# Side-chain replacements in a minibinder against a DUF3299 protein

The site on this DUF3299 domain-containing protein from Flavobacteriaceae posed a mixed chemical problem. Aromatic and sulfur-containing side chains lay among acidic and polar ones, so a helical binder had to cover greasy surface while accommodating groups that prefer water or a polar partner.

Target sequence: MKTNLIIAILLCWFSATALGQQKITWKTLSDVSFADEYFPEEDTYFLTPTFGASLHKLQNVEIIIKGYILNIDPSSRVYLVSENPMASCFFCGMGGPETIMEVRFTKKLSFKTDDIVTITGTFKLNGDDINHCNYILENATGRLENN

Starting binder, 94 residues: SKIDILIEFLKDLLEKVKEEKEKAEGEEAKLYEDAIHVLEFLIELGENLKGASPEQIDYSVEFLLRIIANRMGEKNPVVKKILEGVEELMKKVQ

All structures and binding changes here were computed, not measured. Each variant was built on and compared with the template, the best design up to that point.

## I67F

With I67F in binder helix 3, predicted affinity matched the template's. Isoleucine had touched target L80 and H132. The ring kept L80 and exchanged H132 for E102, which binder R71 stopped leaning against, apparently an even trade. The template stayed.

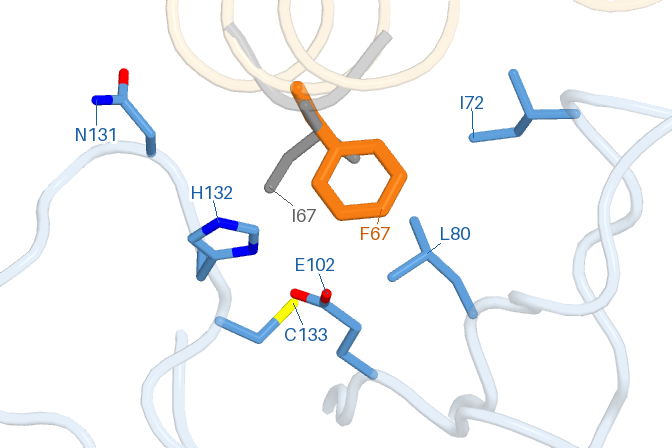
Binder I67F near target L80, E102 and H132, with the old side chain gray, the new one orange and target residues blue. Throughout, dashed lines are the polar contacts of just the one model drawn; the description keeps to bonds found in a majority of the models.

## D34L, L45F and R66K

With D34L and L45F in helix 2 and R66K in helix 3, the target was predicted to find a far looser partner. L34 removed a like charge near target D73 but lost the hydrogen bond to S75. F45 kept target F91 while leaving M86 and C92. K66 traded a hydrogen bond to the target I130 backbone for a salt bridge with E42. No single cause could be assigned, and all were dropped.

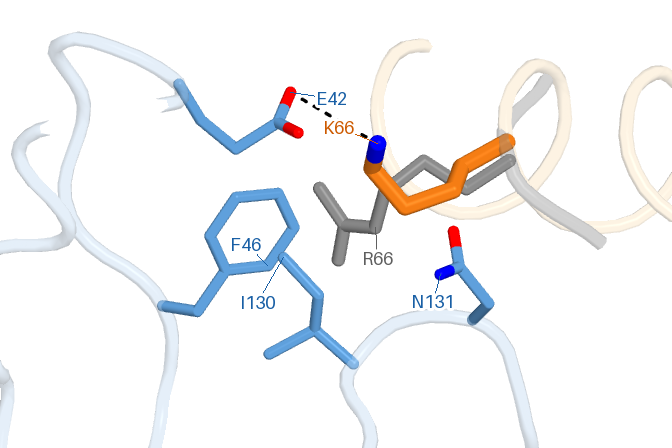
Binder R66K near target E42, F46 and I130.

## Y59F

Once Y59F was introduced in helix 3, the modelled interaction persisted essentially unaltered. Both rings lay against target L47 and F90, suggesting that the hydroxyl contributed little. Tyrosine stayed.

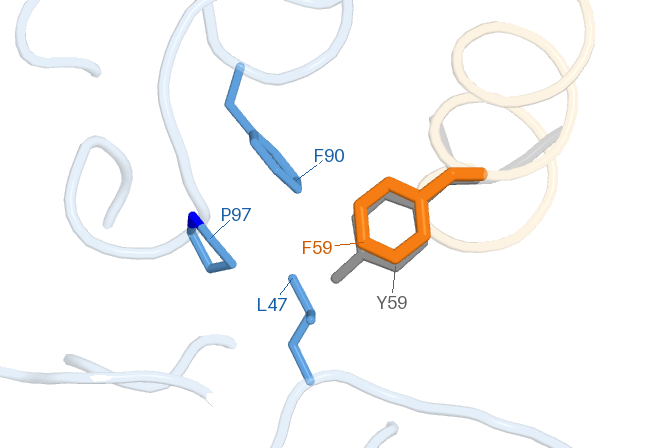
Binder Y59F near target L47 and F90.

## L49M, I67L and I68T

The variant combining L49M, I67L and I68T was predicted to bind more strongly. In helix 2, M49 only grazed target F91 and C92, where leucine had rested on C92. L67 kept target L80 and H132, while T68, in the loop after helix 3, lost steady contact with I72. Binder D34 lost both its unfavorable proximity to target D73 and its hydrogen bond to S75. These contacts did not clearly explain the gain. The replacements entered the template together.

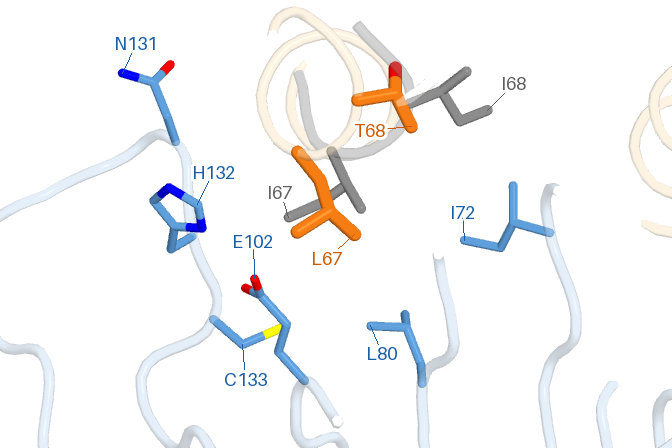
Binder I67L and I68T near target I72, L80 and H132.

## A52M

A52M, in the loop after helix 2, left predicted affinity about level. Alanine had scarcely reached target C92, whereas methionine lay against C92 and G93. The extra reach brought no evident benefit and was not kept.

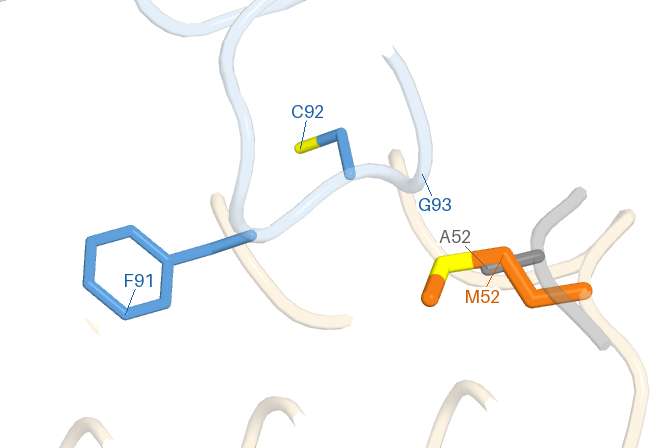
Binder A52M near target C92 and G93.

## L45F, L67I and R71S

Given L45F, L67I and R71S, the binder was expected to be a looser partner. F45 added target C89 to M86 and F91, and I67 kept leucine's partners. In helix 4, S71 hydrogen-bonded to target D73 but gave up arginine's salt bridge with E102. Losing that charge pair may have hurt, though it was not tested alone. The template stayed.

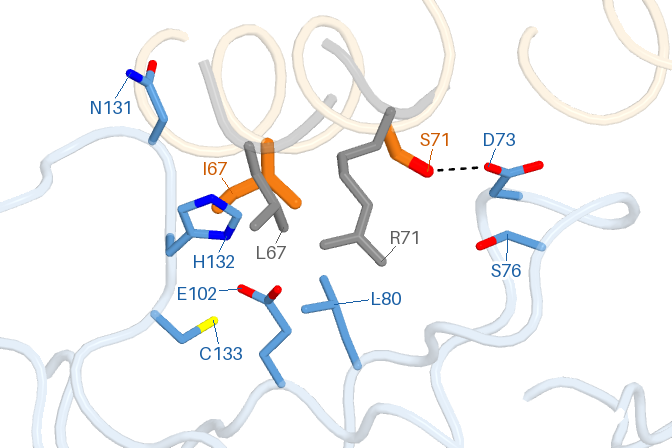
Binder L67I and R71S near target D73, L80, E102 and H132.

## K75R

Once K75R was introduced in helix 4, the predicted interaction strengthened. Lysine had only brushed target S75 and S76. Arginine formed a salt bridge with target D73 and a hydrogen bond to S75. Since the charge was unchanged, the gain plausibly came from the guanidinium group's reach and its ability to donate hydrogen bonds in several directions. This variant became the template.

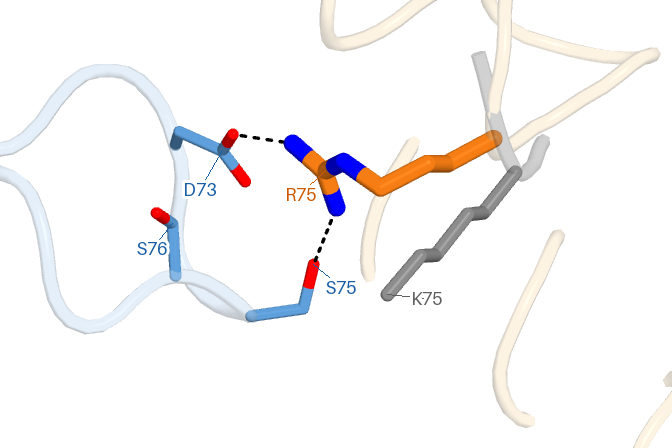
Binder K75R near target D73, S75 and S76, with the old binder laid onto the new pose.

## R66K

The R66K variant was predicted to bind less strongly. Both side chains formed a salt bridge with target E42 and touched F46 and I130, but only arginine also lay snugly against E42. Its broad, flat end may have fitted this patch better. Arginine stayed.

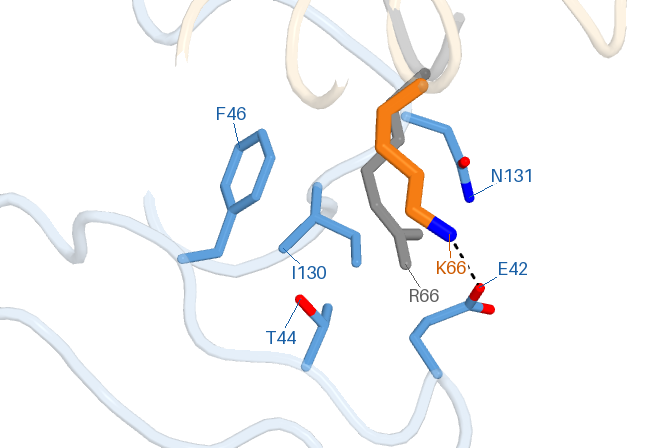
Binder R66K near target E42, F46 and I130.

## S60W

With S60W in helix 3, predicted affinity fell sharply. Serine had touched target F91 and hydrogen-bonded to its backbone, and tryptophan kept only the touch. Binder R71 and R75 also lost hydrogen bonds, suggesting that the bulky indole disturbed the wider fit. It was discarded.

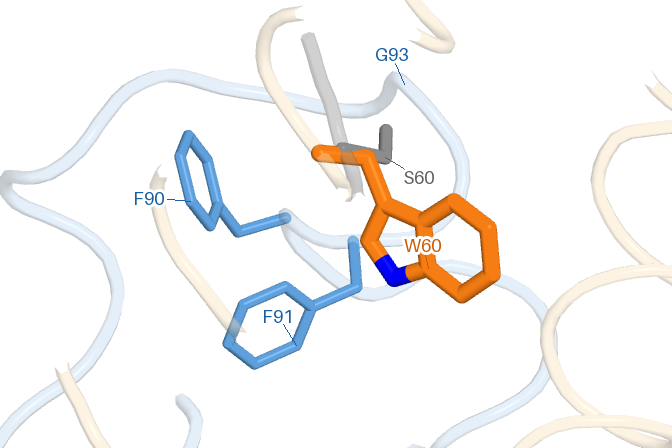
Binder S60W near target F90, F91 and G93.

## Y59M, F63H and R75K

With Y59M, F63H and R75K, the target was expected to find a much looser partner. M59 barely reached target L47, and the more polar H63, in helix 3, kept F46 and F90 but lost L47. K75 let go of target D73 and S75, undoing an earlier gain. Thinner hydrophobic cover may have added to the loss. None was kept.

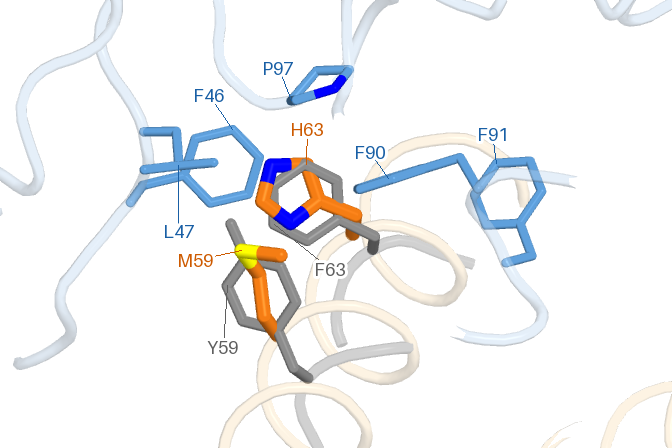
Binder F63H and Y59M near target F46, L47 and F90.

## Y59E, R66Q and R75N

Once Y59E, R66Q and R75N were introduced, the modelled interaction weakened greatly. E59 left target L47, a poor partner for a carboxylate. Neutral Q66 and N75 could not keep the salt bridges with target E42 and D73. Any of these losses could have contributed, and the template stayed.

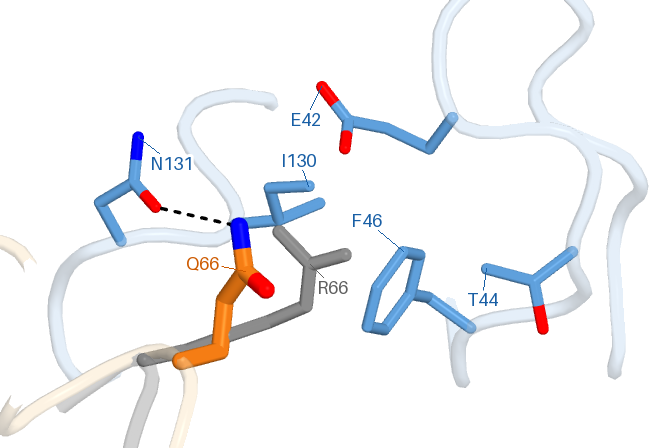
Binder R66Q near target E42, F46 and I130.

## S60P

The S60P variant was predicted to bind about as strongly. Proline gave up the hydrogen bond to the target F91 backbone but nestled against F90 and F91. That bond therefore looked dispensable, and bulk seemed the likelier trouble with tryptophan. Serine stayed.

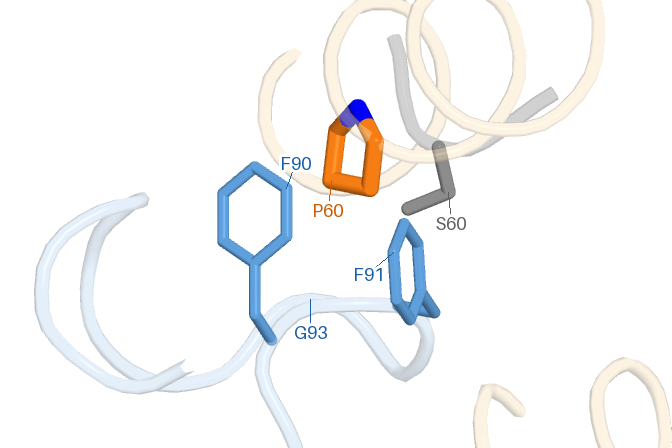
Binder S60P near target F90 and F91.

## M72E

With M72E in helix 4, computed affinity held roughly steady. Methionine had touched target I72 and D73, while glutamate had no lasting partner. These contacts apparently mattered little, though the replacement was not adopted.

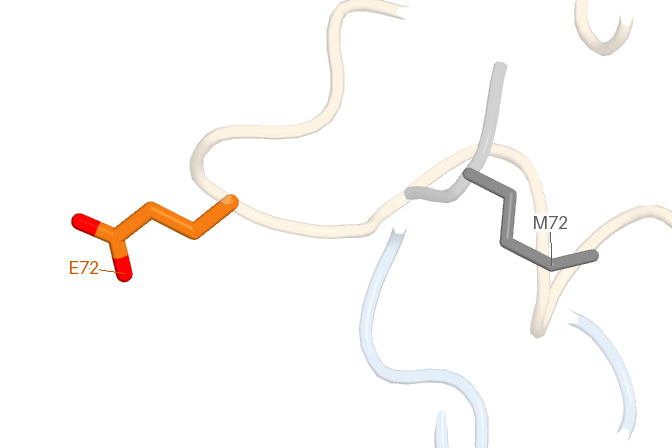
Binder M72E, with the old binder laid onto the new pose and no target residue close enough to be drawn.

## E44R, Y59F and S60D

Carrying E44R, Y59F and S60D, the binder was predicted to be a looser partner. In helix 2, R44 kept target M86 and added a salt bridge with D114. F59 gained target F90, and D60 hydrogen-bonded to the backbone of G93 instead of F91. Binder R66 lost its bridge to target E42. Y59F had been neutral earlier, so suspicion fell on the charged replacements. All were dropped.

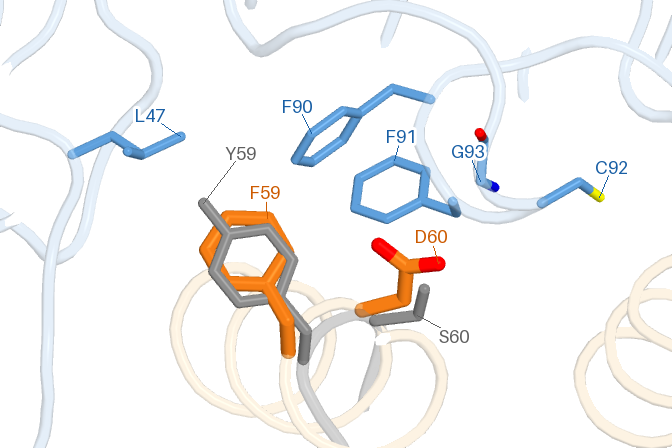
Binder S60D and Y59F near target L47, F90, F91 and G93.

## F41K, Q56W and L67A

Once F41K, Q56W and L67A were introduced, the predicted interaction weakened drastically. In helix 2, F41 had covered target L70, N71, I72, M86 and T113. In helix 3, Q56 had touched target G93, and L67 had met F91, H132 and C133. The variant could not be placed reliably, so its contacts were unknown and lost hydrophobic cover remained only a plausible cause. It was discarded.

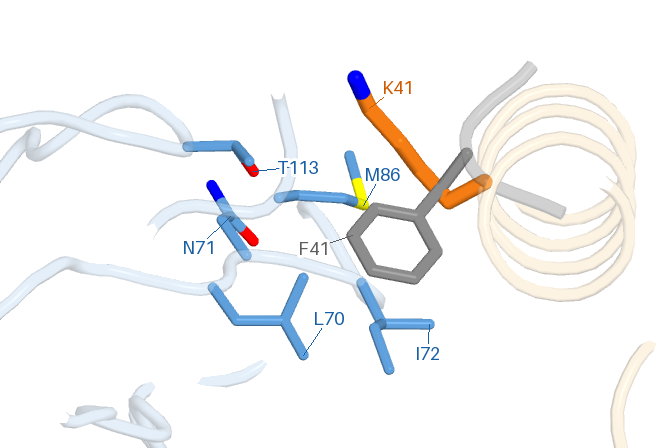
Binder F41K near target L70, I72 and M86.

## F63V

The F63V variant was expected to bind about as strongly. Valine kept target F46 and F90 and exchanged L47 for F91, while binder Y59 gained contact with F46 and F90, perhaps compensating. A ring seemed unnecessary here, but the template stayed.

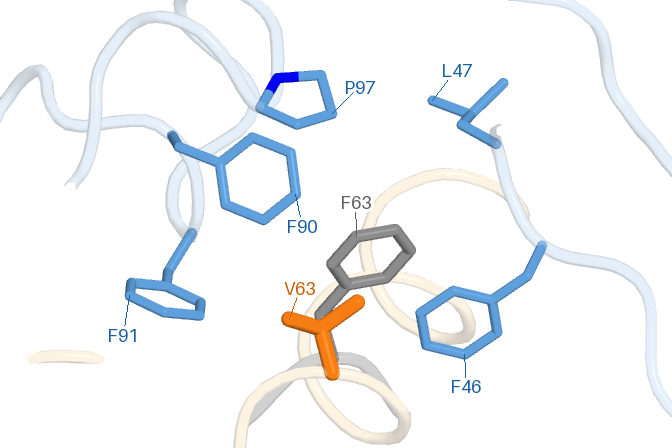
Binder F63V near target F46, L47, F90 and F91.

## F41Y, E44K and R75M

With F41Y, E44K and R75M, predicted affinity dropped steeply. Y41 lost target L70, and K44 still touched M86. Uncharged M75 abandoned target D73 and S75, and binder L67 lost F91, H132 and C133. Removing arginine probably contributed, but the effect of the added hydroxyl could not be separated. None was kept.

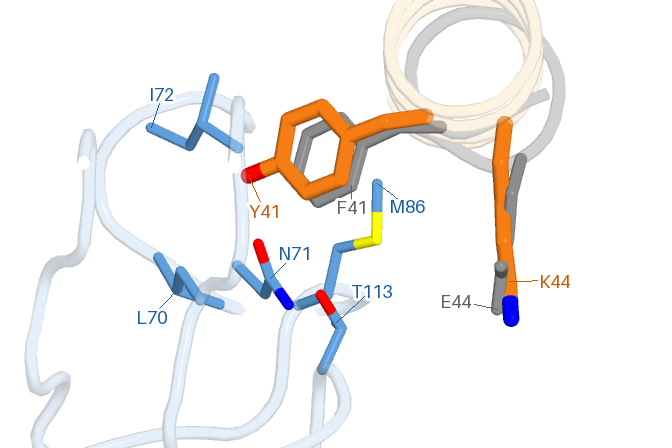
Binder F41Y and E44K near target L70, I72 and M86.

## N48F

With N48F in helix 2, the target was predicted to find an essentially unchanged partner. The ring added target M86 and C92 to asparagine's contact with A87, while binder R71 and R75 lost hydrogen bonds, possibly offsetting this. Asparagine stayed.

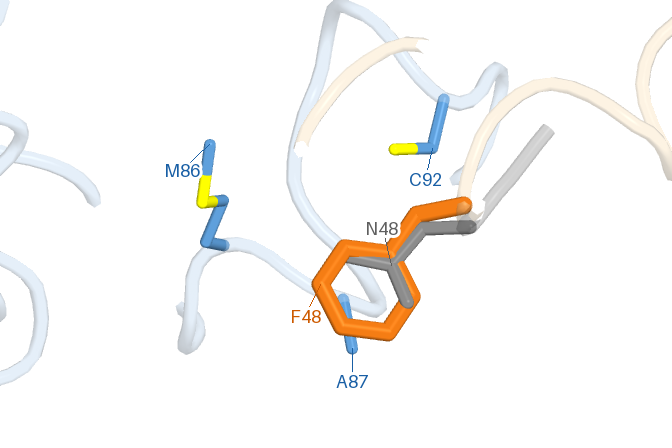
Binder N48F near target M86, A87 and C92.

## What the target wanted from a binder

The best design carried L49M, I67L, I68T and K75R. It was predicted to bind far better than the starting design, with a confidently modelled interface.

Final binder: SKIDILIEFLKDLLEKVKEEKEKAEGEEAKLYEDAIHVLEFLIELGENMKGASPEQIDYSVEFLLRLTANRMGERNPVVKKILEGVEELMKKVQ

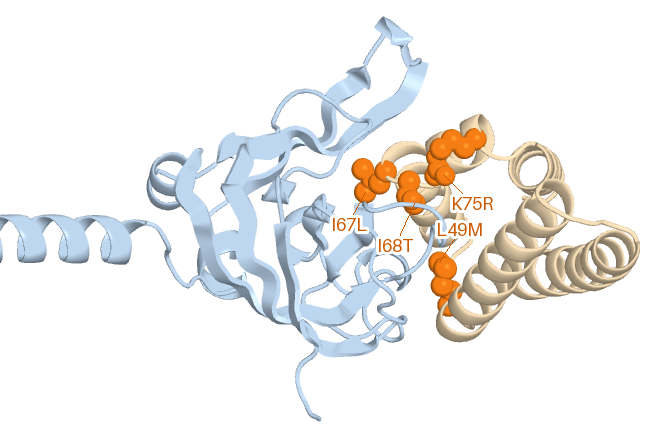
The final complex, with the target pale blue, the binder pale orange and side chains that differ from the start as orange spheres.

The predictions favored a hydrophobic center flanked by arginines. Binder F41, L45, Y59, F63 and L67 covered the target's nonpolar surface, including F46, L47, I72, M86, F90 and F91. Position 59 accepted either aromatic tested, and position 63 tolerated valine. The case for keeping F41, L45 and L67, and for avoiding polar replacements in this center, rested on modelled contacts and combined variants.

The clearest preferences were for arginine over lysine at binder position 75, facing target D73 and S75, and at position 66, facing target E42. Binder position 60, against target F91, suited a compact residue such as serine or proline. Extra hydrophobic bulk at binder positions 48 and 52 brought no predicted gain, and M72 seemed dispensable. Above all, the predictions argued against crowding position 60 or giving up R66 or R75.